Substitutions in a nanobody against a Bradymonadaceae histidine kinase

The target is a Bradymonadaceae histidine kinase, possibly one domain of it: MNSMVGDLLNRKGRFVHSIDPGATVFDAISKMVDLSIGSLLVVDNTQALAGIITSTDYLKKVALQGRSSRTSFVIEIMNPDLVFINERFSIPRCLYLMTEHRVHYLPVLEDGELSGIISIGDCAREIAYDHDVTVQYFTDLIERRYPV

The starting nanobody, numbered sequentially along its chain: QVQLQESGGGLVQAGGSLRLSCAASGRTKEIIAMGWFRQAPGKEREFVAAISRITGSTKYVDSVKGRFTISRDNSKNTVYLEMNSLKPEDTAVYYCGANDGYSSTPRRPSDVDYWGQGTQVTVSS

In silico complex, binder last:
């Protein structure tokens, strides 16, 4: 496995979707659904990073608690204890950290600046991509040497 | 590479106060959190307090909550530990720690990437 976080971000893209801590949970889940993503960074009106909110936070802290997403606020359910990685982390190390800290998303910092975010799904796709490239290389080599 | 310099330790009577400082130098932009650990003679190094450089989130060990306050000055790459209502059991070498890895609130010595040399705090009865 040769892929690093930087390689993954180059393929996935580096834009990170965000939401204000004063927004409703309904607004947060609506944005996640509309964008087909599972998390949003929480950034206040001064551009300060405050935390992360995920669809799992909604399920565990709002839906399963019998609360309304329209009257619950992002700041009430977000995770302010972020786990950060840099672009030189390996994909297996990222999966280990996700397991160790029980998180499905890792924000990426480079020189103190946000450079992206990765998910378990991103890691899985990167592993599948790296495996497919390896298989195609050997398939091409065999076909050139031993034509059928 | 990060270097940490502690200051502010000393001898104080029980009930007194001290303020510890830890200044970071070198590649400080990579630091995501800083904190304080302490080690009493014959004991393992234990977590005291930590603060995220990114979010400002703080964590404390239960035995110091309400007595100790960690704060930061990111412009000086410095963290402070204000220690009030000191008890003899607070006597230890206090170590500043920083991480550039993966945790915004390092709670175990293994989470720390860079250590200071330590400063002695002694609380007399």
């Amino acid at each position: 496995m040769n892929s690093m976080v930087g390689d993954l971000l180059n393929r996935k893209g580096r834009f990170v979707h965000s939401i204000d801590p004063g927004a409703t949970v309904f607004d947060a889940i609506s944005k996640m659904v509309d964008l087909s993503i599972g998390s949003l960074l929480v950034v206040d009106n001064t551009q300060a990073l405050a935390g992360i909110i995920t669809s799992t936070d909604y399920l565990k802290k709002v839906a399963l608690q019998g609360r309304s997403s329209r009257t619950s606020f992002v700041i009430e359910i977000m995770n302010p204890d972020l786990v950060f990685i840099n672009e030189r982390f390996s994909i297996p190390r990222c999966l280990y950290l996700m397991t160790e800290h029980r998180v499905h998303y890792l924000p990426v910092l480079e020189d103190g600046e946000l450079s992206g975010i990765i998910s378990i799904g991103d890691c899985a796709r990167e592993i599948a991509y790296d495996h497919d490239v390896t298989v195609q290389y050997f398939t091409d080599l065999i076909e050139r040497r031993y034509p059928v | 590479q990060v270097q940490l310099q502690e200051s502010g330790g000393g001898l104080v009577q029980a009930g007194g106060s001290l303020r510890l400082s830890c200044a970071a130098s070198g590649r400080t932009k990579e630091i995501i959190a800083m904190g304080w650990f302490r080690q009493a003679p014959g004991k393992e190094r234990e977590f005291v307090a930590a603060i995220s450089r990114i979010t400002g989130s703080t964590k404390y060990v239960d035995s110091v909550k309400g007595r100790f306050t960690i704060s930061r000055d990111n412009s000086k790459n410095t963290v402070y530990l204000e220690m009030n209502s000191l008890k003899p059991e607070d006597t230890a070498v206090y170590y500043c720690g920083a991480n550039d890895g993966y945790s915004s609130t390092p709670r175990r010595p293994s989470d720390v990437d860079y250590w200071g040399q330590g400063t002695q705090v002694t609380v007399s009865s």

All structures and binding changes here are computed predictions, not observations.

Trial 1. What follows from changing the binder's E to K at position 30 and Y to V at position 102? Prediction: The pair is tolerated, with no gain, so the starting design remains the template. Position 30, in CDR1, makes no lasting contact either way. In CDR3, V102 keeps the tyrosine's packing against target V83 and L97 and its backbone hydrogen bond with target F84, while trading target H101 for F89. The aromatic ring therefore seems dispensable.

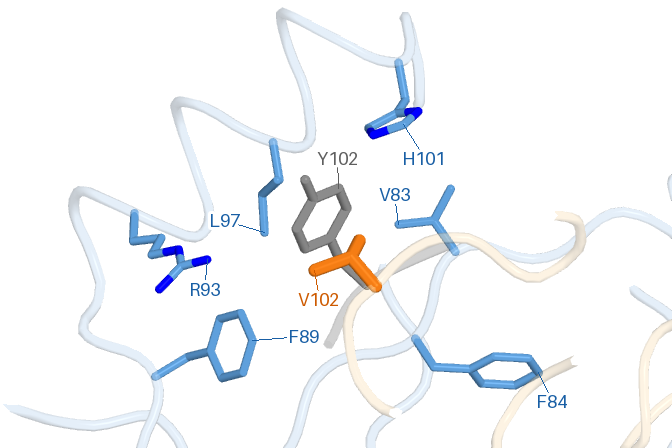
Y to V at position 102 near target V83, F89 and L97, with the old side chain gray, the new orange and target residues blue. In every panel, a dashed line is a polar contact in that particular model; the description keeps to bonds found in a majority of the models.

Trial 2. How does the binder fare with R to E at position 27, I to T at position 32 and Y to K at position 102? Prediction: It badly underperforms in silico. No reliable pose emerges, so explanations are tentative. Binder R27 has no stable contact to lose, but I32 rests on target F84 and Y102 on V83 and L97, nonpolar surfaces that may poorly suit threonine and lysine.

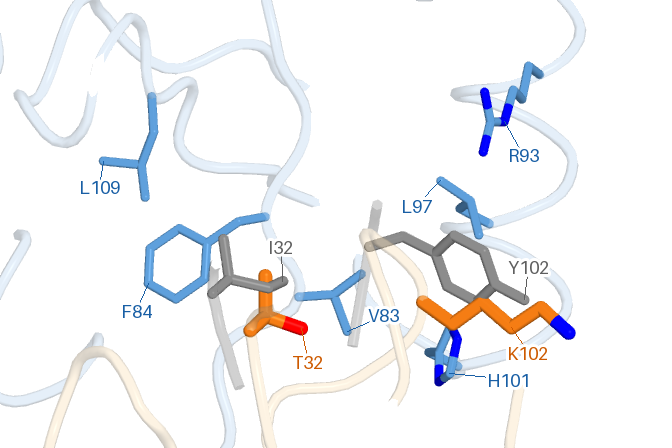
Y to K at position 102 and I to T at position 32, near target V83, F84 and L97.

Trial 3. What about T to V at position 55 with G to N at position 101? Prediction: Computed affinity falls, and the binder's placement becomes uncertain. In the template, CDR2's T55 lies against target A50 and G101 grazes target F84. Losing the hydroxyl or the glycine's flexibility could be responsible.

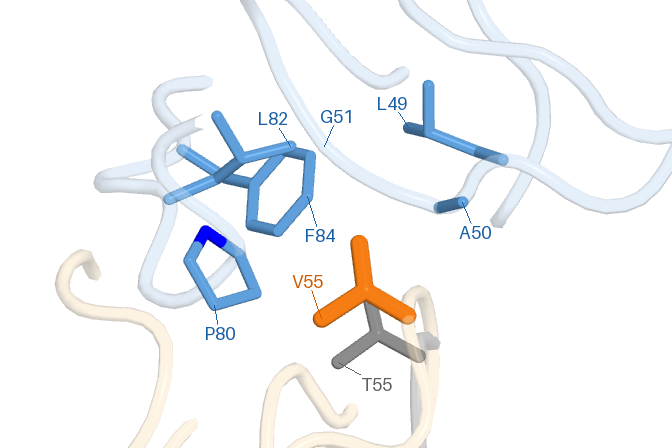
T to V at position 55, near target L49, A50 and P80.

Trial 4. What is the effect of K to Y at position 29 and T to K at position 105? Prediction: The pair is expected to reduce affinity sharply. Binder K29 only brushes target D111 and G112, and T105 target D81. With no dependable pose for the variant, these faint contacts leave the loss unexplained.

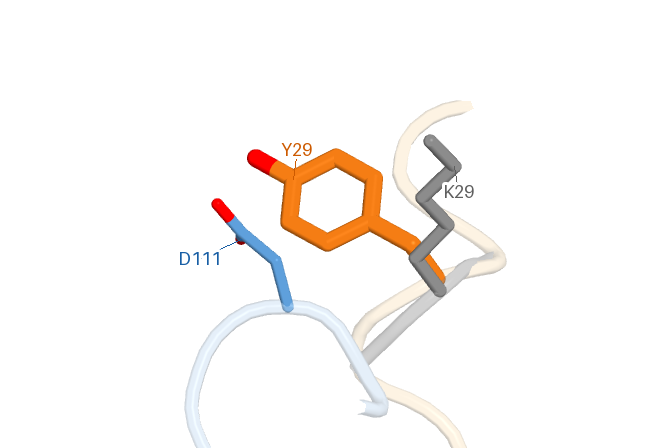
K to Y at position 29 near target D111, with the variant overlaid on the template's pose.

Trial 5. Suppose the binder takes R to N at position 27, R to L at position 53 and Y to L at position 102: what happens? Prediction: It binds more weakly in the model, without a trustworthy pose. Only Y102 has steady target contacts to lose. Leucine is nonpolar like the tolerated valine, so either shape matters there or the arginines contribute indirectly.

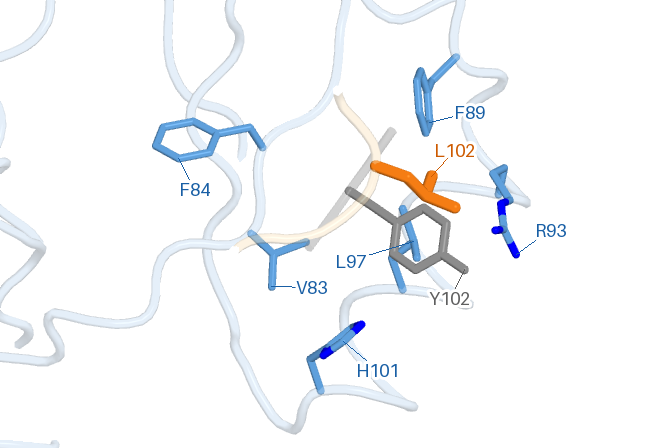
Y to L at position 102, near target V83, F89 and L97.

Trial 6. How do S to E at position 57 and Y to H at position 102 affect binding? Prediction: They are damaging, and the pose is unresolved. Binder S57, in CDR2, skims target P80 and D81, so glutamate might meet a like charge. Histidine might also be too polar for target V83 and L97.

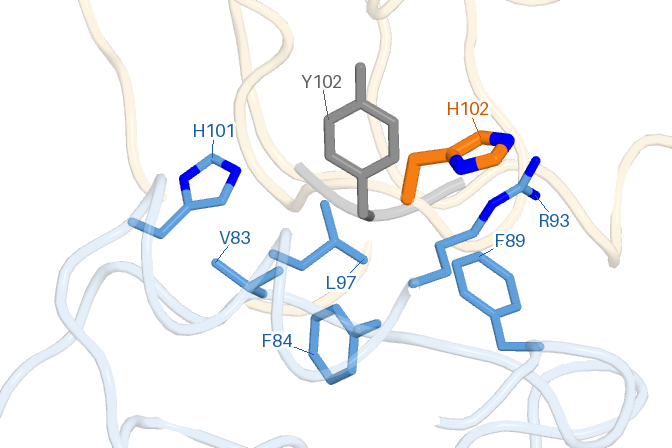
Y to H at position 102, near target V83, L97 and H101.

Trial 7. What comes of T to S at position 55, S to A at position 57 and T to S at position 105? Prediction: Modelled affinity falls steeply. Each substitution trims a group from a residue touching target A50, P80 or D81. Small losses may add up, but the variant has no credible pose to confirm this.

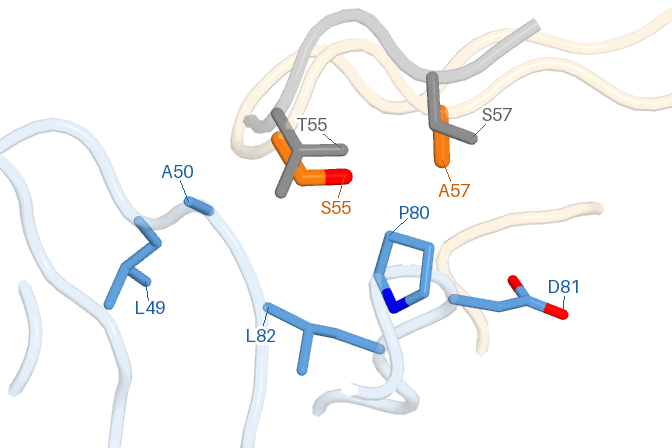
T to S at position 55 and S to A at position 57, near target A50, P80 and D81.

Trial 8. What results from E to K at position 30, I to F at position 54, Y to D at position 102 and T to Y at position 105? Prediction: The binder is modelled to bind far more weakly, with no settled pose. Its I54 fits against target L49, F84 and L109, where phenylalanine may be too bulky, and D102 would bring charge to a largely nonpolar patch. Neither possibility is tested alone.

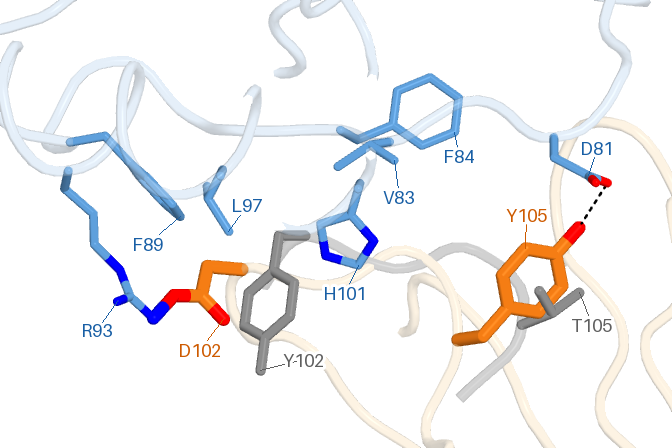
Y to D at position 102 and T to Y at position 105, near target D81, V83 and L97.

Trial 9. What does S to F at position 57 do? Prediction: It outperforms the template in silico and replaces it. Where serine hardly reaches target P80 and D81, phenylalanine packs against both. The gain belongs to this substitution alone, probably because an aromatic face sits well on a proline ring.

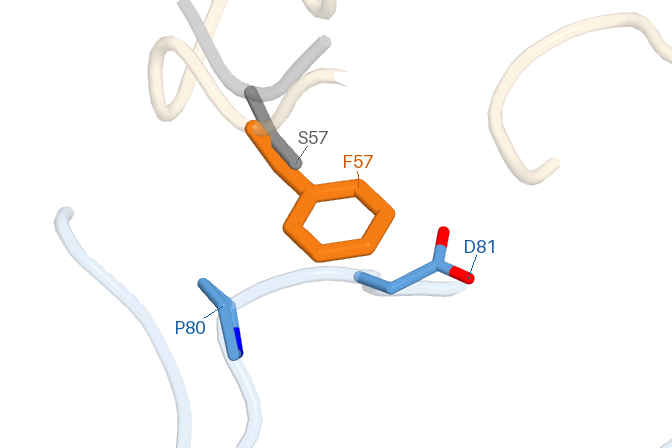
S to F at position 57, near target P80 and D81.

Trial 10. How does the template respond to I to V at position 32, S to P at position 103 and R to Y at position 107? Prediction: Computed affinity falls, and the substitutions are dropped. Binder V32 leaves target F84 and just grazes L109. P103, lacking an amide hydrogen, loses serine's backbone hydrogen bond with target F84. Y107 offers target D81 a hydrogen bond in place of arginine's salt bridge. Any of these could contribute.

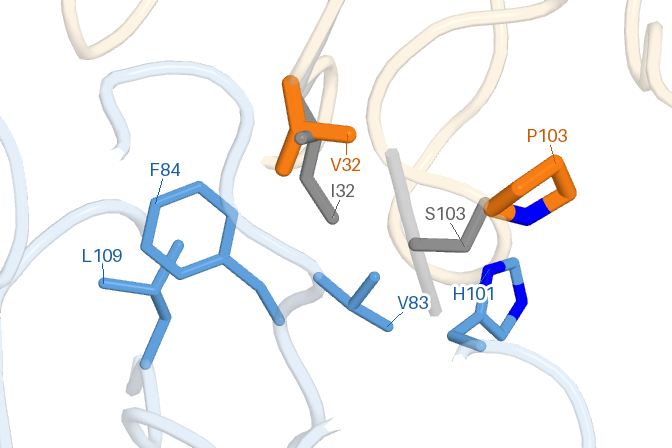
I to V at position 32 and S to P at position 103, near target F84, H101 and L109.

Trial 11. What happens with K to H at position 29, G to Y at position 101 and Y to G at position 102? Prediction: The set is advantageous and is carried forward. Position 29 stays in faint contact with target D111 and G112. Binder Y101 covers target F84, I85, N86 and F89, where glycine only skimmed F89. G102 gives up packing on target F89 and L97 but makes a backbone hydrogen bond with F84, and binder S104 gains one with target L82. Shifting the ring may let CDR3 lie better along this stretch.

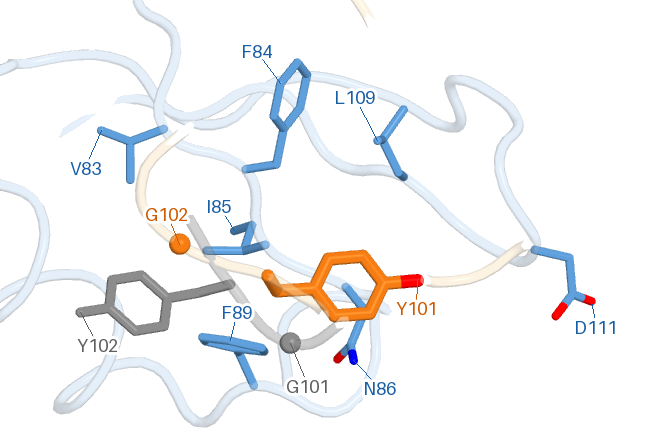
Y to G at position 102 and G to Y at position 101, near target F84, I85, N86 and F89.

Trial 12. Where do H to K at position 29 and E to S at position 30 lead? Prediction: Modelled affinity rises, and both enter the template. The restored K29 goes beyond histidine's light touch, packing against target D111 and forming a backbone hydrogen bond with target G112. S30 removes a negative charge from beside that same aspartate. Both plausibly suit this acidic loop.

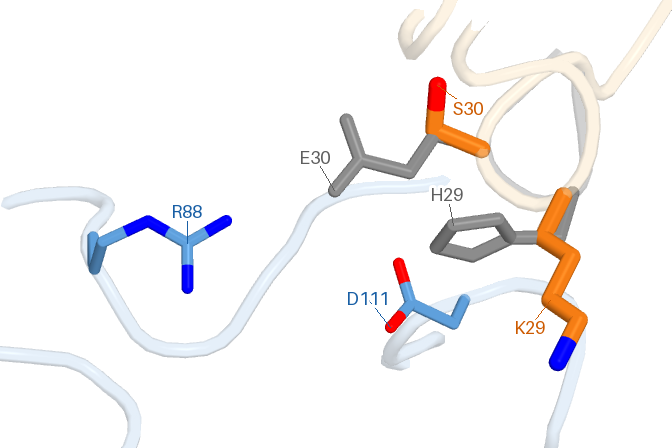
H to K at position 29 and E to S at position 30, near target R88 and D111.

Trial 13. What does I to V at position 32 do alone? Prediction: It is tolerated, and the template stays as it is. Both side chains rest on target F84, so the extra carbon appears unnecessary. This suggests that the loss in trial 10 involves the other substitutions, although the template has since changed.

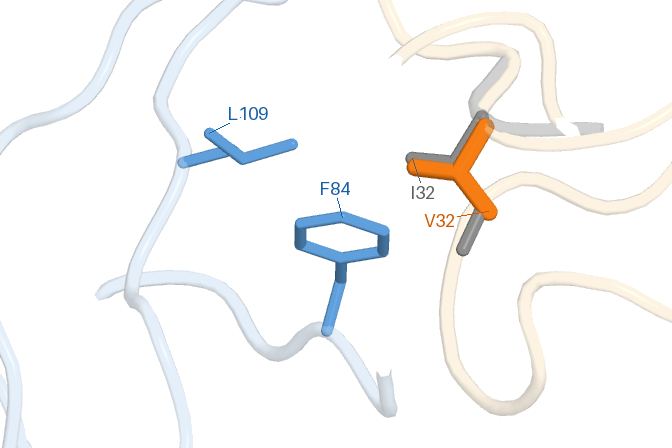
I to V at position 32, near target F84 and L109.

Trial 14. What about S to E at position 30, F to S at position 57, D to E at position 100 and Y to G at position 101? Prediction: The set is expected to reduce affinity greatly and is discarded. Binder E30 gains a salt bridge with target R88 but again sits near the acidic target D111. S57 keeps target P80 but loses D81, as does binder S104. G101 merely grazes target F89, where tyrosine packed, and binder E100 newly brushes target N86. Undoing the advantageous F57 probably accounts for part of the loss.

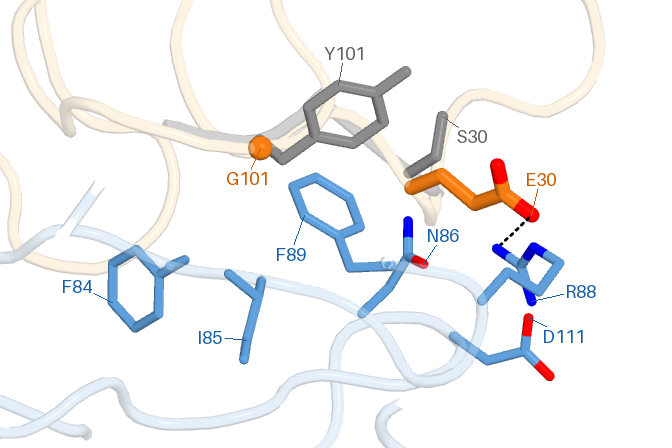
Y to G at position 101 and S to E at position 30, near target R88, F89 and D111.

Trial 15. What follows from S to K at position 30, I to V at position 32, A to G at position 33 and D to E at position 111? Prediction: This binder is computed to bind more tightly and becomes the template. Position 30 still brushes target D111, position 32 still rests on target F84, and position 33 touches nothing steadily. Binder S104 shifts its packing from target D81 to F84, while binder E111 newly approaches the like-charged target E100. These contacts do not clearly explain the gain.

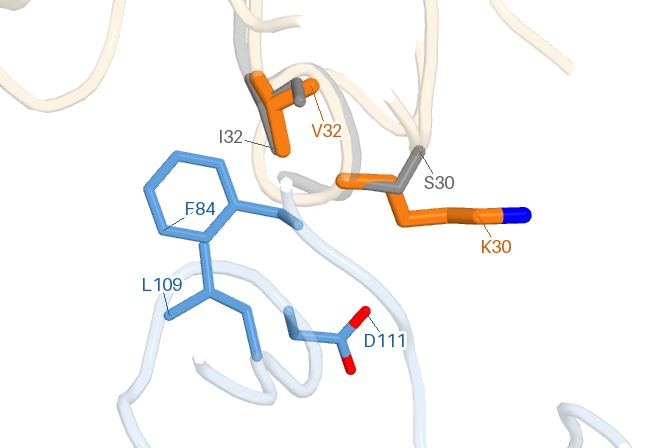
I to V at position 32 and S to K at position 30, near target F84, L109 and D111.

Trial 16. How do K to S at position 30, Y to G at position 101, R to Q at position 107 and P to V at position 109 play out? Prediction: Modelled affinity holds about level, so the template is kept. G101 loses tyrosine's packing on target F89 and R93 and its hydrogen bond to R93. Q107 loses the salt bridge with target D81, and binder T55 leaves target L82. However, binder K59 now pairs with D81, and binder E111 no longer crowds target E100, which may compensate. Contacts at positions 30 and 109 are unchanged.

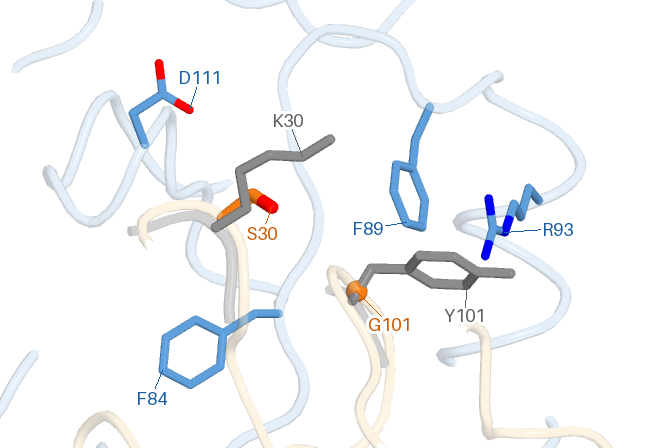
Y to G at position 101 and K to S at position 30, near target F89, R93 and D111.

The best design comes from trial 15 and, with a confidently modelled interface, far outperforms the start in silico: QVQLQESGGGLVQAGGSLRLSCAASGRTKKIVGMGWFRQAPGKEREFVAAISRITGFTKYVDSVKGRFTISRDNSKNTVYLEMNSLKPEDTAVYYCGANDYGSSTPRRPSEVDYWGQGTQVTVSS

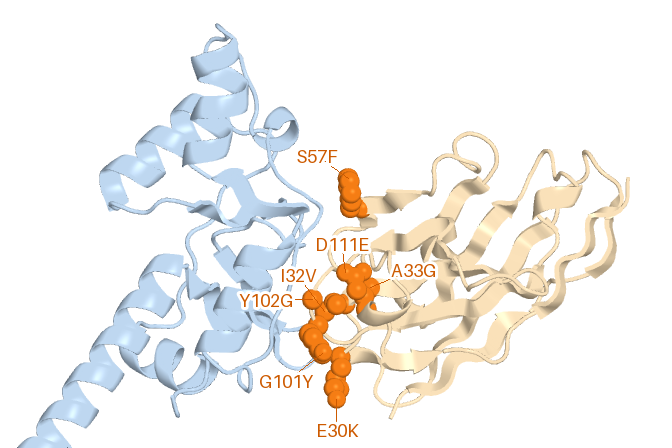
The final complex, with the target pale blue, the binder pale orange and side chains that differ from the start as orange spheres.

The predictions favor a binder built around target F84, with aliphatic side chains at binder positions 32 and 54, and backbone hydrogen bonds from positions 102 and 104 to target F84 and L82. The clearest preference is phenylalanine at binder position 57, against target P80 and D81. The favored design also has T55 by target A50, K29 by target D111, and Y101 on target F89 and R93 with G102 next to it, though that tyrosine can be lost alongside other changes. Positive side chains complement the target's acids: binder R108 meets E100, and R107 or K59 meets D81.

The predictions lean against an acid at binder position 30, proline at 103, charge at 102 and trimming positions 55, 57 and 105 together. These cautions come from combined substitutions, so each remains an inference.